Scientist: The target is a polymerase beta nucleotidyltransferase domain-containing protein from Clostridia, possibly just one domain of it: MGKKEEKAFNFVIDKLKNDENNISIMLVGSAKCKNLADENLSINDIDLFIIRRNQISDQIREFSSYFGVDFDINYFSIESANRYIERGEKFFVKAISNPVVVFEREEVSESIIEKCKIMYDKINKNNKKEVF

The starting nanobody, numbered sequentially along its chain, is: EVQLVESGGGLVQAGGSLRLSCAASGFTYNYHPMGWYRQAPGKQRVVVASILFFGSADYPDSVKGRFTISRDNAKNTVYLQMNSLKPEDTAVYYCAKGLSSDGPSAHWGQGTQVTVSS

Here is the predicted structure of the unmutated complex.
């Protein structure tokens, strides 16, 4: 039996790929640097950011569980992702400044990631100025 | 090969309720997002509800709180519950596979007429 995290991850990614509107799937948070097949792995959630071609709301946040593994999935459109970057929304720019791109249908991830890196560095620089 | 059949439309008085159904076949329904669109005479077809793979629903402000999309995977059917109907909700309603509705590869049903009288 492989790790439940790897099984759950593969299941969820496979299903997300079937939605043609999902154009980039990014792994963020603590799981991005982990070996999900590791039998000693301990993580709270698998966190995913999805970029979609079209979406009604700026952000949809979805909690789900599969094979005993919890997922925190956030969906954005290309347009709303750019708005969050322009606003310097910390949760978005931090998460997307250094993600793992699991899948992409179009080459949109590189541009979004680069913009997030620039904005995240800007935010961190301001924070250091305010610390004594 | 993809088939979508809408039903449940009709004439209803303002303030009333109506439940639309969409029978789907020809694709892996349980794993595919679905949507409801409407088109009023002389207007563009617009989205009024979507339901994502894992069950989250999304709505434009014009219908939020009044319309509810749901699905029954055992019946390969998606529903649109419409409450507090207004005359401006009068339109042909279509269900669709996903939200990607532009272009010639879009998969639409034939639609079902909803008419809301004042």
């Amino acid at each position: 039996m492989g790790k439940k995290e790897e099984k759950a991850f593969n299941f969820v990614i496979d299903k997300l790929k079937n939605d043609e509107n999902n154009i980039s799937i990014m792994l963020v948070g603590s799981a991005k640097c982990k070996n999900l097949a590791d039998e000693n792995l301990s993580i709270n959630d698998i966190d995913l950011f999805i970029i979609r071609r079209n979406q009604i709301s700026d952000q949809i946040r979805e909690f789900s569980s599969y094979f005993g593994v919890d997922f925190d999935i956030n969906y954005f459109s290309i347009e709303s992702a750019n708005r969050y970057i322009e606003r310097g929304e910390k949760f978005f720019v931090k998460a997307i400044s250094n993600p793992v791109v699991v899948f992409e249908r179009e080459e949109v991830s590189e541009s979004i990631i680069e913009k997030c890196k620039i904005m995240y560095d800007k935010i961190n620089k301001n924070n250091k100025k305010e610390v004594f | 090969e993809v088939q979508l059949v809408e039903s449940g439309g009709g004439l209803v008085q303002a303030g009333g309720s109506l439940r639309l159904s969409c029978a789907a076949s020809g694709f892996t329904y349980n794993y595919h997002p679905m949507g409801w669109y409407r088109q009023a005479p002389g207007k563009q077809r617009v989205v009024v509800a979507s339901i994502l793979f894992f069950g989250s629903a999304d709505y434009p402000d014009s219908v939020k709180g009044r319309f509810t999309i749901s699905r029954d995977n055992a019946k390969n059917t998606v529903y649109l519950q419409m409450n507090s109907l207004k005359p401006e909700d009068t339109a042909v309603y279509y269900c669709a596979k996903g939200l990607s509705s532009d272009g010639p590869s879009a998969h639409w049903g034939q639609g079902t007429q909803v008419t809301v009288s004042s």

Colleague: All the structures and binding outcomes here are computed predictions, and none is an assay measurement.

Scientist: The first step is N30E+F53V. The binder's N30, in CDR1, has no steady contact, while F53, in CDR2, rests against target K15. What happens?

Colleague: Computed binding goes up, and both changes enter the running best. E30's backbone hydrogen-bonds to target K15. V53 only grazes that lysine, but binder F54 now meets it. The new contacts may outweigh the lost ring, though neither change is isolated.

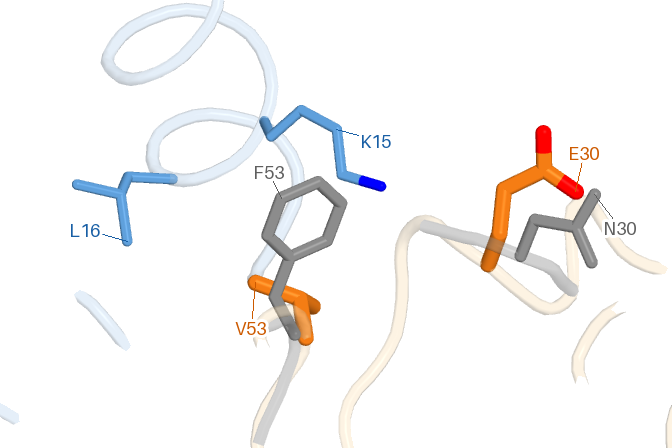
N30E+F53V beside target K15 and L16, with old side chains gray, new ones orange and target residues blue. Here and below, any dashes link polar atoms that lie close in one sampled model; only those that persist from model to model count as bonds in the text.

Scientist: What about S56Y? This CDR2 serine sits against target E62, hydrogen-bonding to it through both backbone and side chain.

Colleague: It scores far below the running best. No reliable pose emerges, but tyrosine may be too long to reproduce serine's close bond to that target strand.

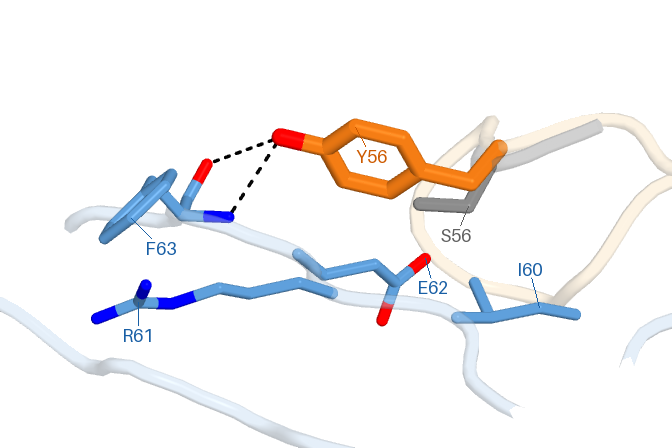
S56Y near target I60, R61, E62 and F63.

Scientist: And L52Y+D58Y, both in CDR2? L52 touches target I60 and Y75. D58 lies against target I56, S57 and I60, and hydrogen-bonds to S57.

Colleague: Computed binding drops steeply, and the binder's placement becomes uncertain. Crowding by the rings and loss of aspartate's hydrogen bonds are both plausible causes.

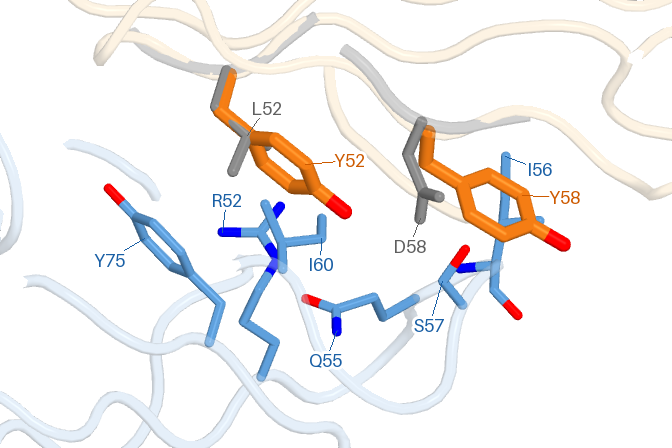
L52Y+D58Y laid onto the earlier pose, with target I56, S57, I60 and Y75.

Scientist: In S50P+L99E, S50 of CDR2 only brushes target I56, and L99 of CDR3 skims target N21, N54 and Q55. How does that compare?

Colleague: This pair scores above the running best and is carried forward. P50 settles against target I56, a nonpolar contact that could explain the gain. E99 sits near target E20, a like charge with no obvious benefit. Binder L52 also loses target I60, and framework P60 loses target I56, so the contacts explain the result only partly.

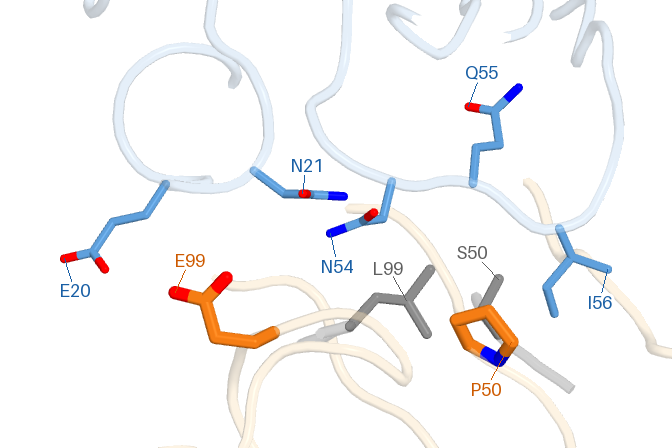
S50P+L99E with target E20, N21, N54, Q55 and I56.

Scientist: What does S56F do, replacing the serine bonded to target E62?

Colleague: Computed binding goes down. F56 reaches target I60 but gives up the bonds to E62, and among other shifts, binder D58 loses packing against target I56 and S57. The hydrophobic contact apparently doesn't repay those losses.

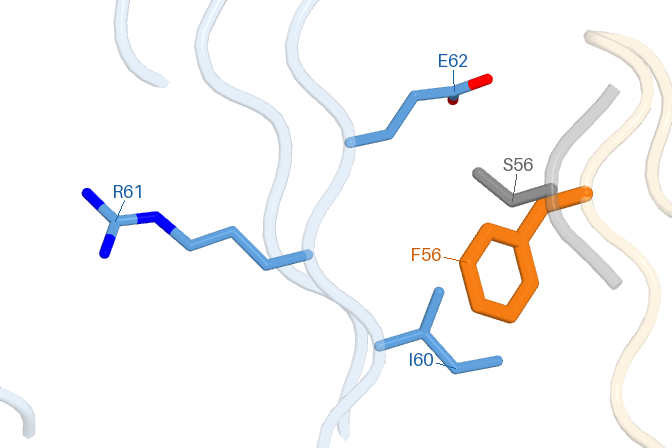
S56F beside target I60, R61 and E62.

Scientist: Then L52F+S56R? In the running best, L52 touches target Y75, and S56 still bonds to target E62.

Colleague: That scores far lower. F52 contacts target R52, I60 and Y75, while R56 lies along target I60 and E62, keeping the backbone bond. Despite the opposite charges, no salt bridge appears. Losing serine's hydroxyl may hurt, as may extra bulk at either position.

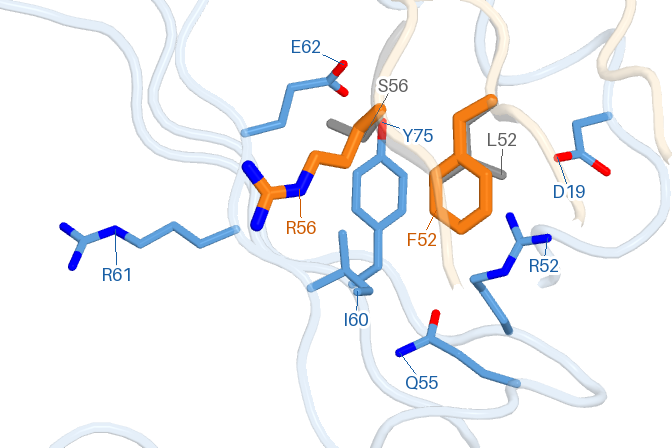
L52F+S56R among target R52, I60, E62 and Y75.

Scientist: How about H32Q+L52W? H32, in CDR1, hardly reaches target N18, and L52 has its contact with target Y75.

Colleague: There is a large fall in computed binding. Q32 stays just as marginal, while W52 spreads across target R52, Q55, I60 and Y75. These added contacts don't explain the fall. A ring may fit poorly at binder position 52, but each ring so far comes with another change.

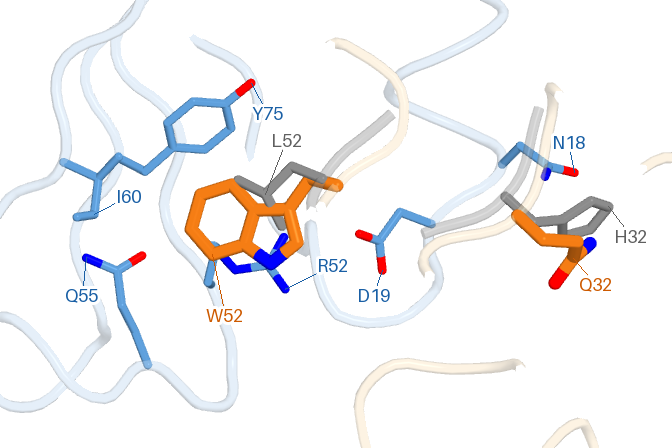
H32Q+L52W with target N18, R52, Q55, I60 and Y75.

Scientist: Take V53D+S56V. V53 now leans on target K15, and S56 bonds to target E62. What follows?

Colleague: The variant lands far below the running best. D53 forms a salt bridge with target R52 and hydrogen bonds to target K15, N22 and Y75, but approaches the negative target D19. V56 keeps the backbone bond to E62 without the side-chain one, and binder Y31 loses its packing. Repulsion, the cost of burying a charge, or those losses could outweigh the new bonds.

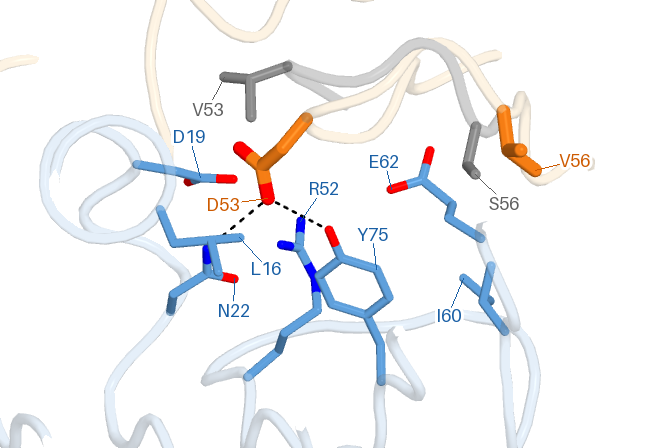
V53D+S56V with target D19, N22, R52, E62 and Y75.

Scientist: And P50S+F54D? P50 touches target I56, while F54, in CDR2, nestles against target V12, K15, L16 and Y66.

Colleague: Computed binding goes down sharply, with no dependable pose. Position 50 merely returns to serine, so F54D is the likelier cause: it puts a charge against a largely hydrophobic patch between helix and strand.

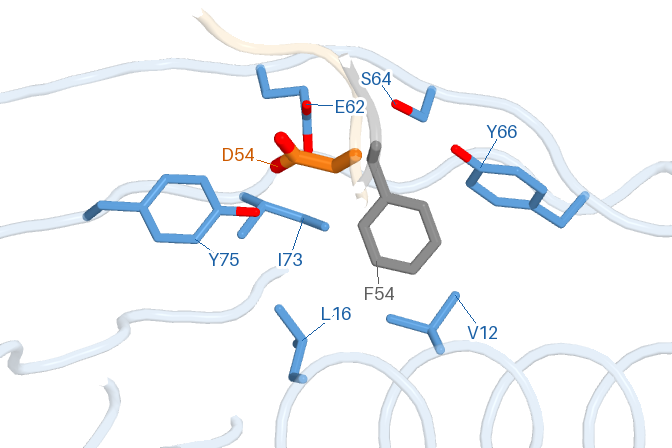
F54D laid onto the earlier pose, near target V12, L16, Y66 and I73.

Scientist: What of Y31G? This CDR1 tyrosine rests on K15 and N18 of the target helix.

Colleague: It scores below the running best. Glycine scarcely reaches either residue. Binder L52 and V53 pick up contacts, but these seemingly can't replace the ring's coverage of the helix.

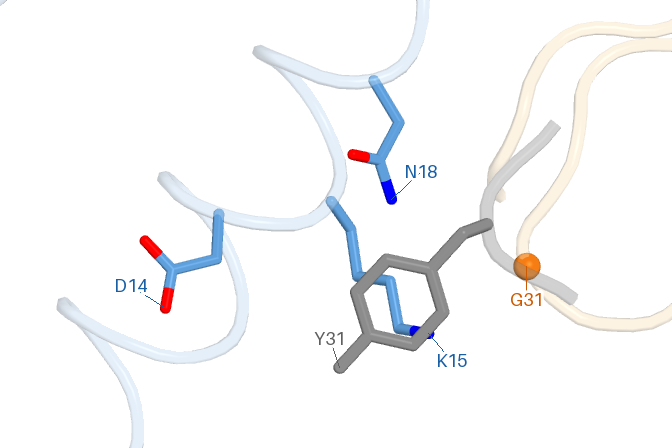
Y31G beside target D14, K15 and N18.

Scientist: Suppose the same tyrosine, on target K15 and N18, undergoes Y31R instead?

Colleague: Computed binding declines. R31 makes a salt bridge with target D14, and its backbone bonds to target N18. Such polar interactions compete with water and may be worth less here than aromatic packing.

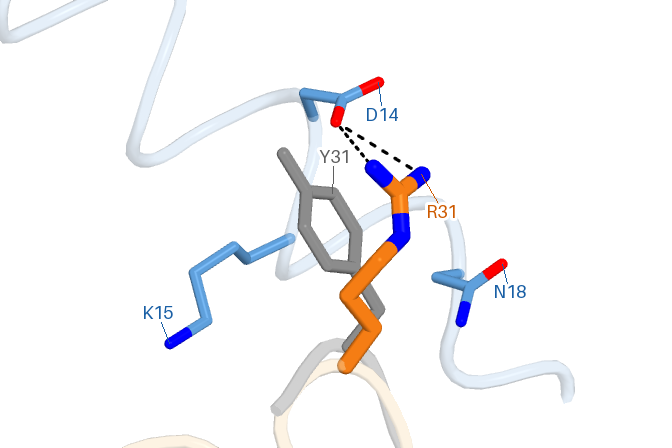
Y31R beside target D14, K15 and N18.

Scientist: How does E30N+F54D fare? E30's backbone bonds to target K15, and F54 covers target V12, K15, L16 and Y66.

Colleague: It scores far below the running best, and no trustworthy pose is found. Restoring N30 may contribute, but a similar drop with a different partner strengthens the case against aspartate at binder position 54.

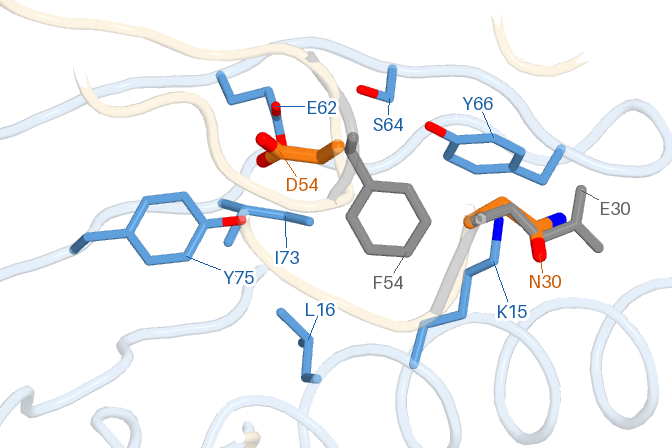
E30N+F54D laid onto the earlier pose, with target K15, L16, Y66 and I73.

Scientist: What about Y31K+D58T? Y31 meets target K15 and N18. D58 touches target I60 and bonds to the backbone of target I56 and S57, plus the S57 side chain.

Colleague: Computed binding falls a long way, leaving the pose unresolved. Threonine probably can't match a carboxylate's hold on that loop, although removing the tyrosine could cost something too.

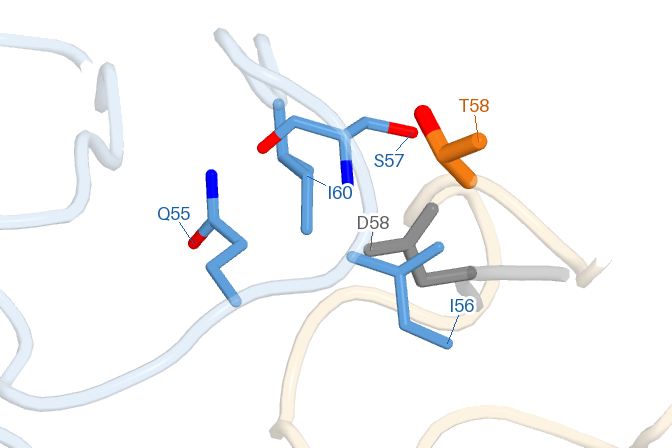
D58T laid onto the earlier pose, near target Q55, I56, S57 and I60.

Scientist: And D58P alone, replacing that aspartate bonded to target I56 and S57?

Colleague: It too scores far lower, without a credible pose. This isolates binder position 58. Proline's side chain can't accept hydrogen bonds, and its ring may also distort the binder's backbone.

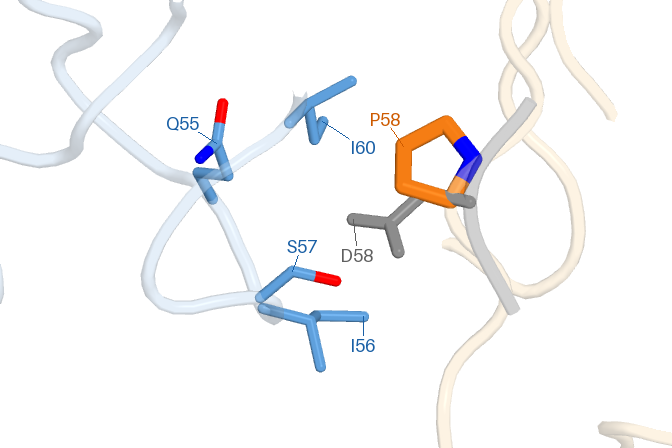
D58P with target Q55, I56, S57 and I60.

Scientist: Y31R+F54D replaces the ring on target K15 and N18, along with the ring on target V12, K15, L16 and Y66. What is predicted?

Colleague: A steep loss of computed binding, with no clear placement. Y31R alone costs less, which again suggests that the hydrophobic patch suits F54.

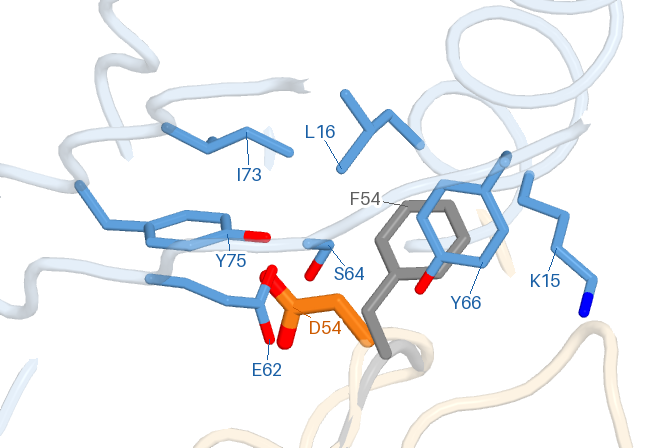
F54D laid onto the earlier pose, beside target K15, L16, Y66 and I73.

Scientist: What does Y31W do to the position resting on target K15 and N18?

Colleague: Computed binding goes up, making this the running best. W31 keeps target K15 and trades N18 for F11 and D14, while binder E99 gains contact with target E20. The broader ring probably covers the helix better, consistent with the losses for glycine and arginine.

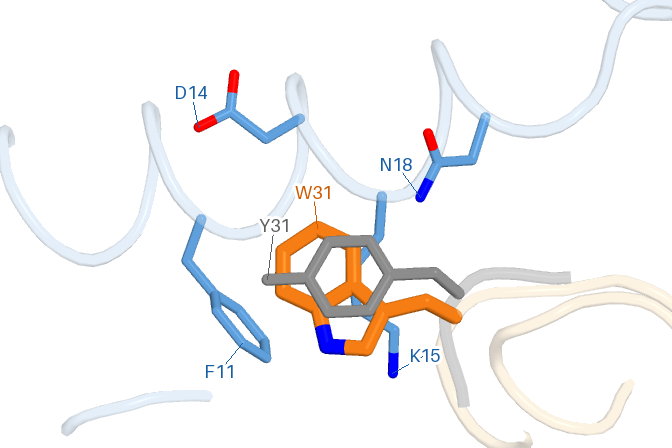
Y31W with target F11, D14, K15 and N18.

Scientist: Which design ranks highest overall?

Colleague: The one carrying N30E+Y31W+S50P+F53V+L99E. It scores far above the start, and its interface is predicted with confidence: EVQLVESGGGLVQAGGSLRLSCAASGFTYEWHPMGWYRQAPGKQRVVVAPILVFGSADYPDSVKGRFTISRDNAKNTVYLQMNSLKPEDTAVYYCAKGESSDGPSAHWGQGTQVTVSS

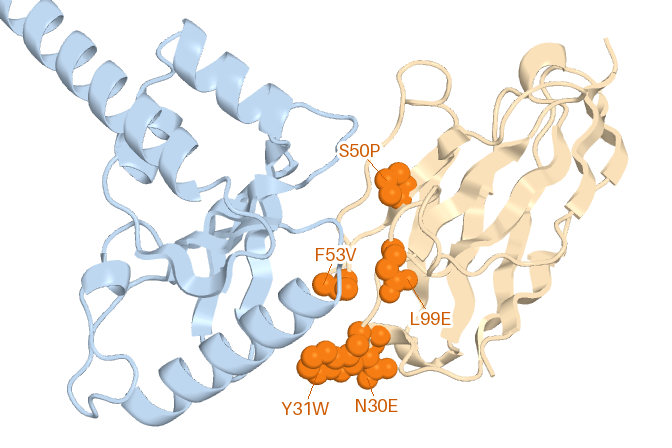
The whole final complex, with the target pale blue, the binder pale orange and side chains that differ from the start as orange spheres.

Scientist: So what does this target want from a binder?

Colleague: The predictions favor a large aromatic at binder position 31, against target F11, D14 and K15, and phenylalanine at 54, on the patch around target V12, L16, Y66 and I73. They also favor short polar side chains: serine at 56 for target E62, and aspartate at 58 for the loop at target I56 and S57. Leucine looks preferable to a ring at binder position 52, though only paired changes support that. The binder's E30, P50, V53 and E99 likewise arrive in pairs, so their individual worth is unknown.

The predictions argue against a negative charge at binder position 54, larger side chains at 56, and giving up the ring at 31 or the carboxylate at 58. Extra contacts alone are a poor guide, since even variants with new salt bridges show lower computed binding.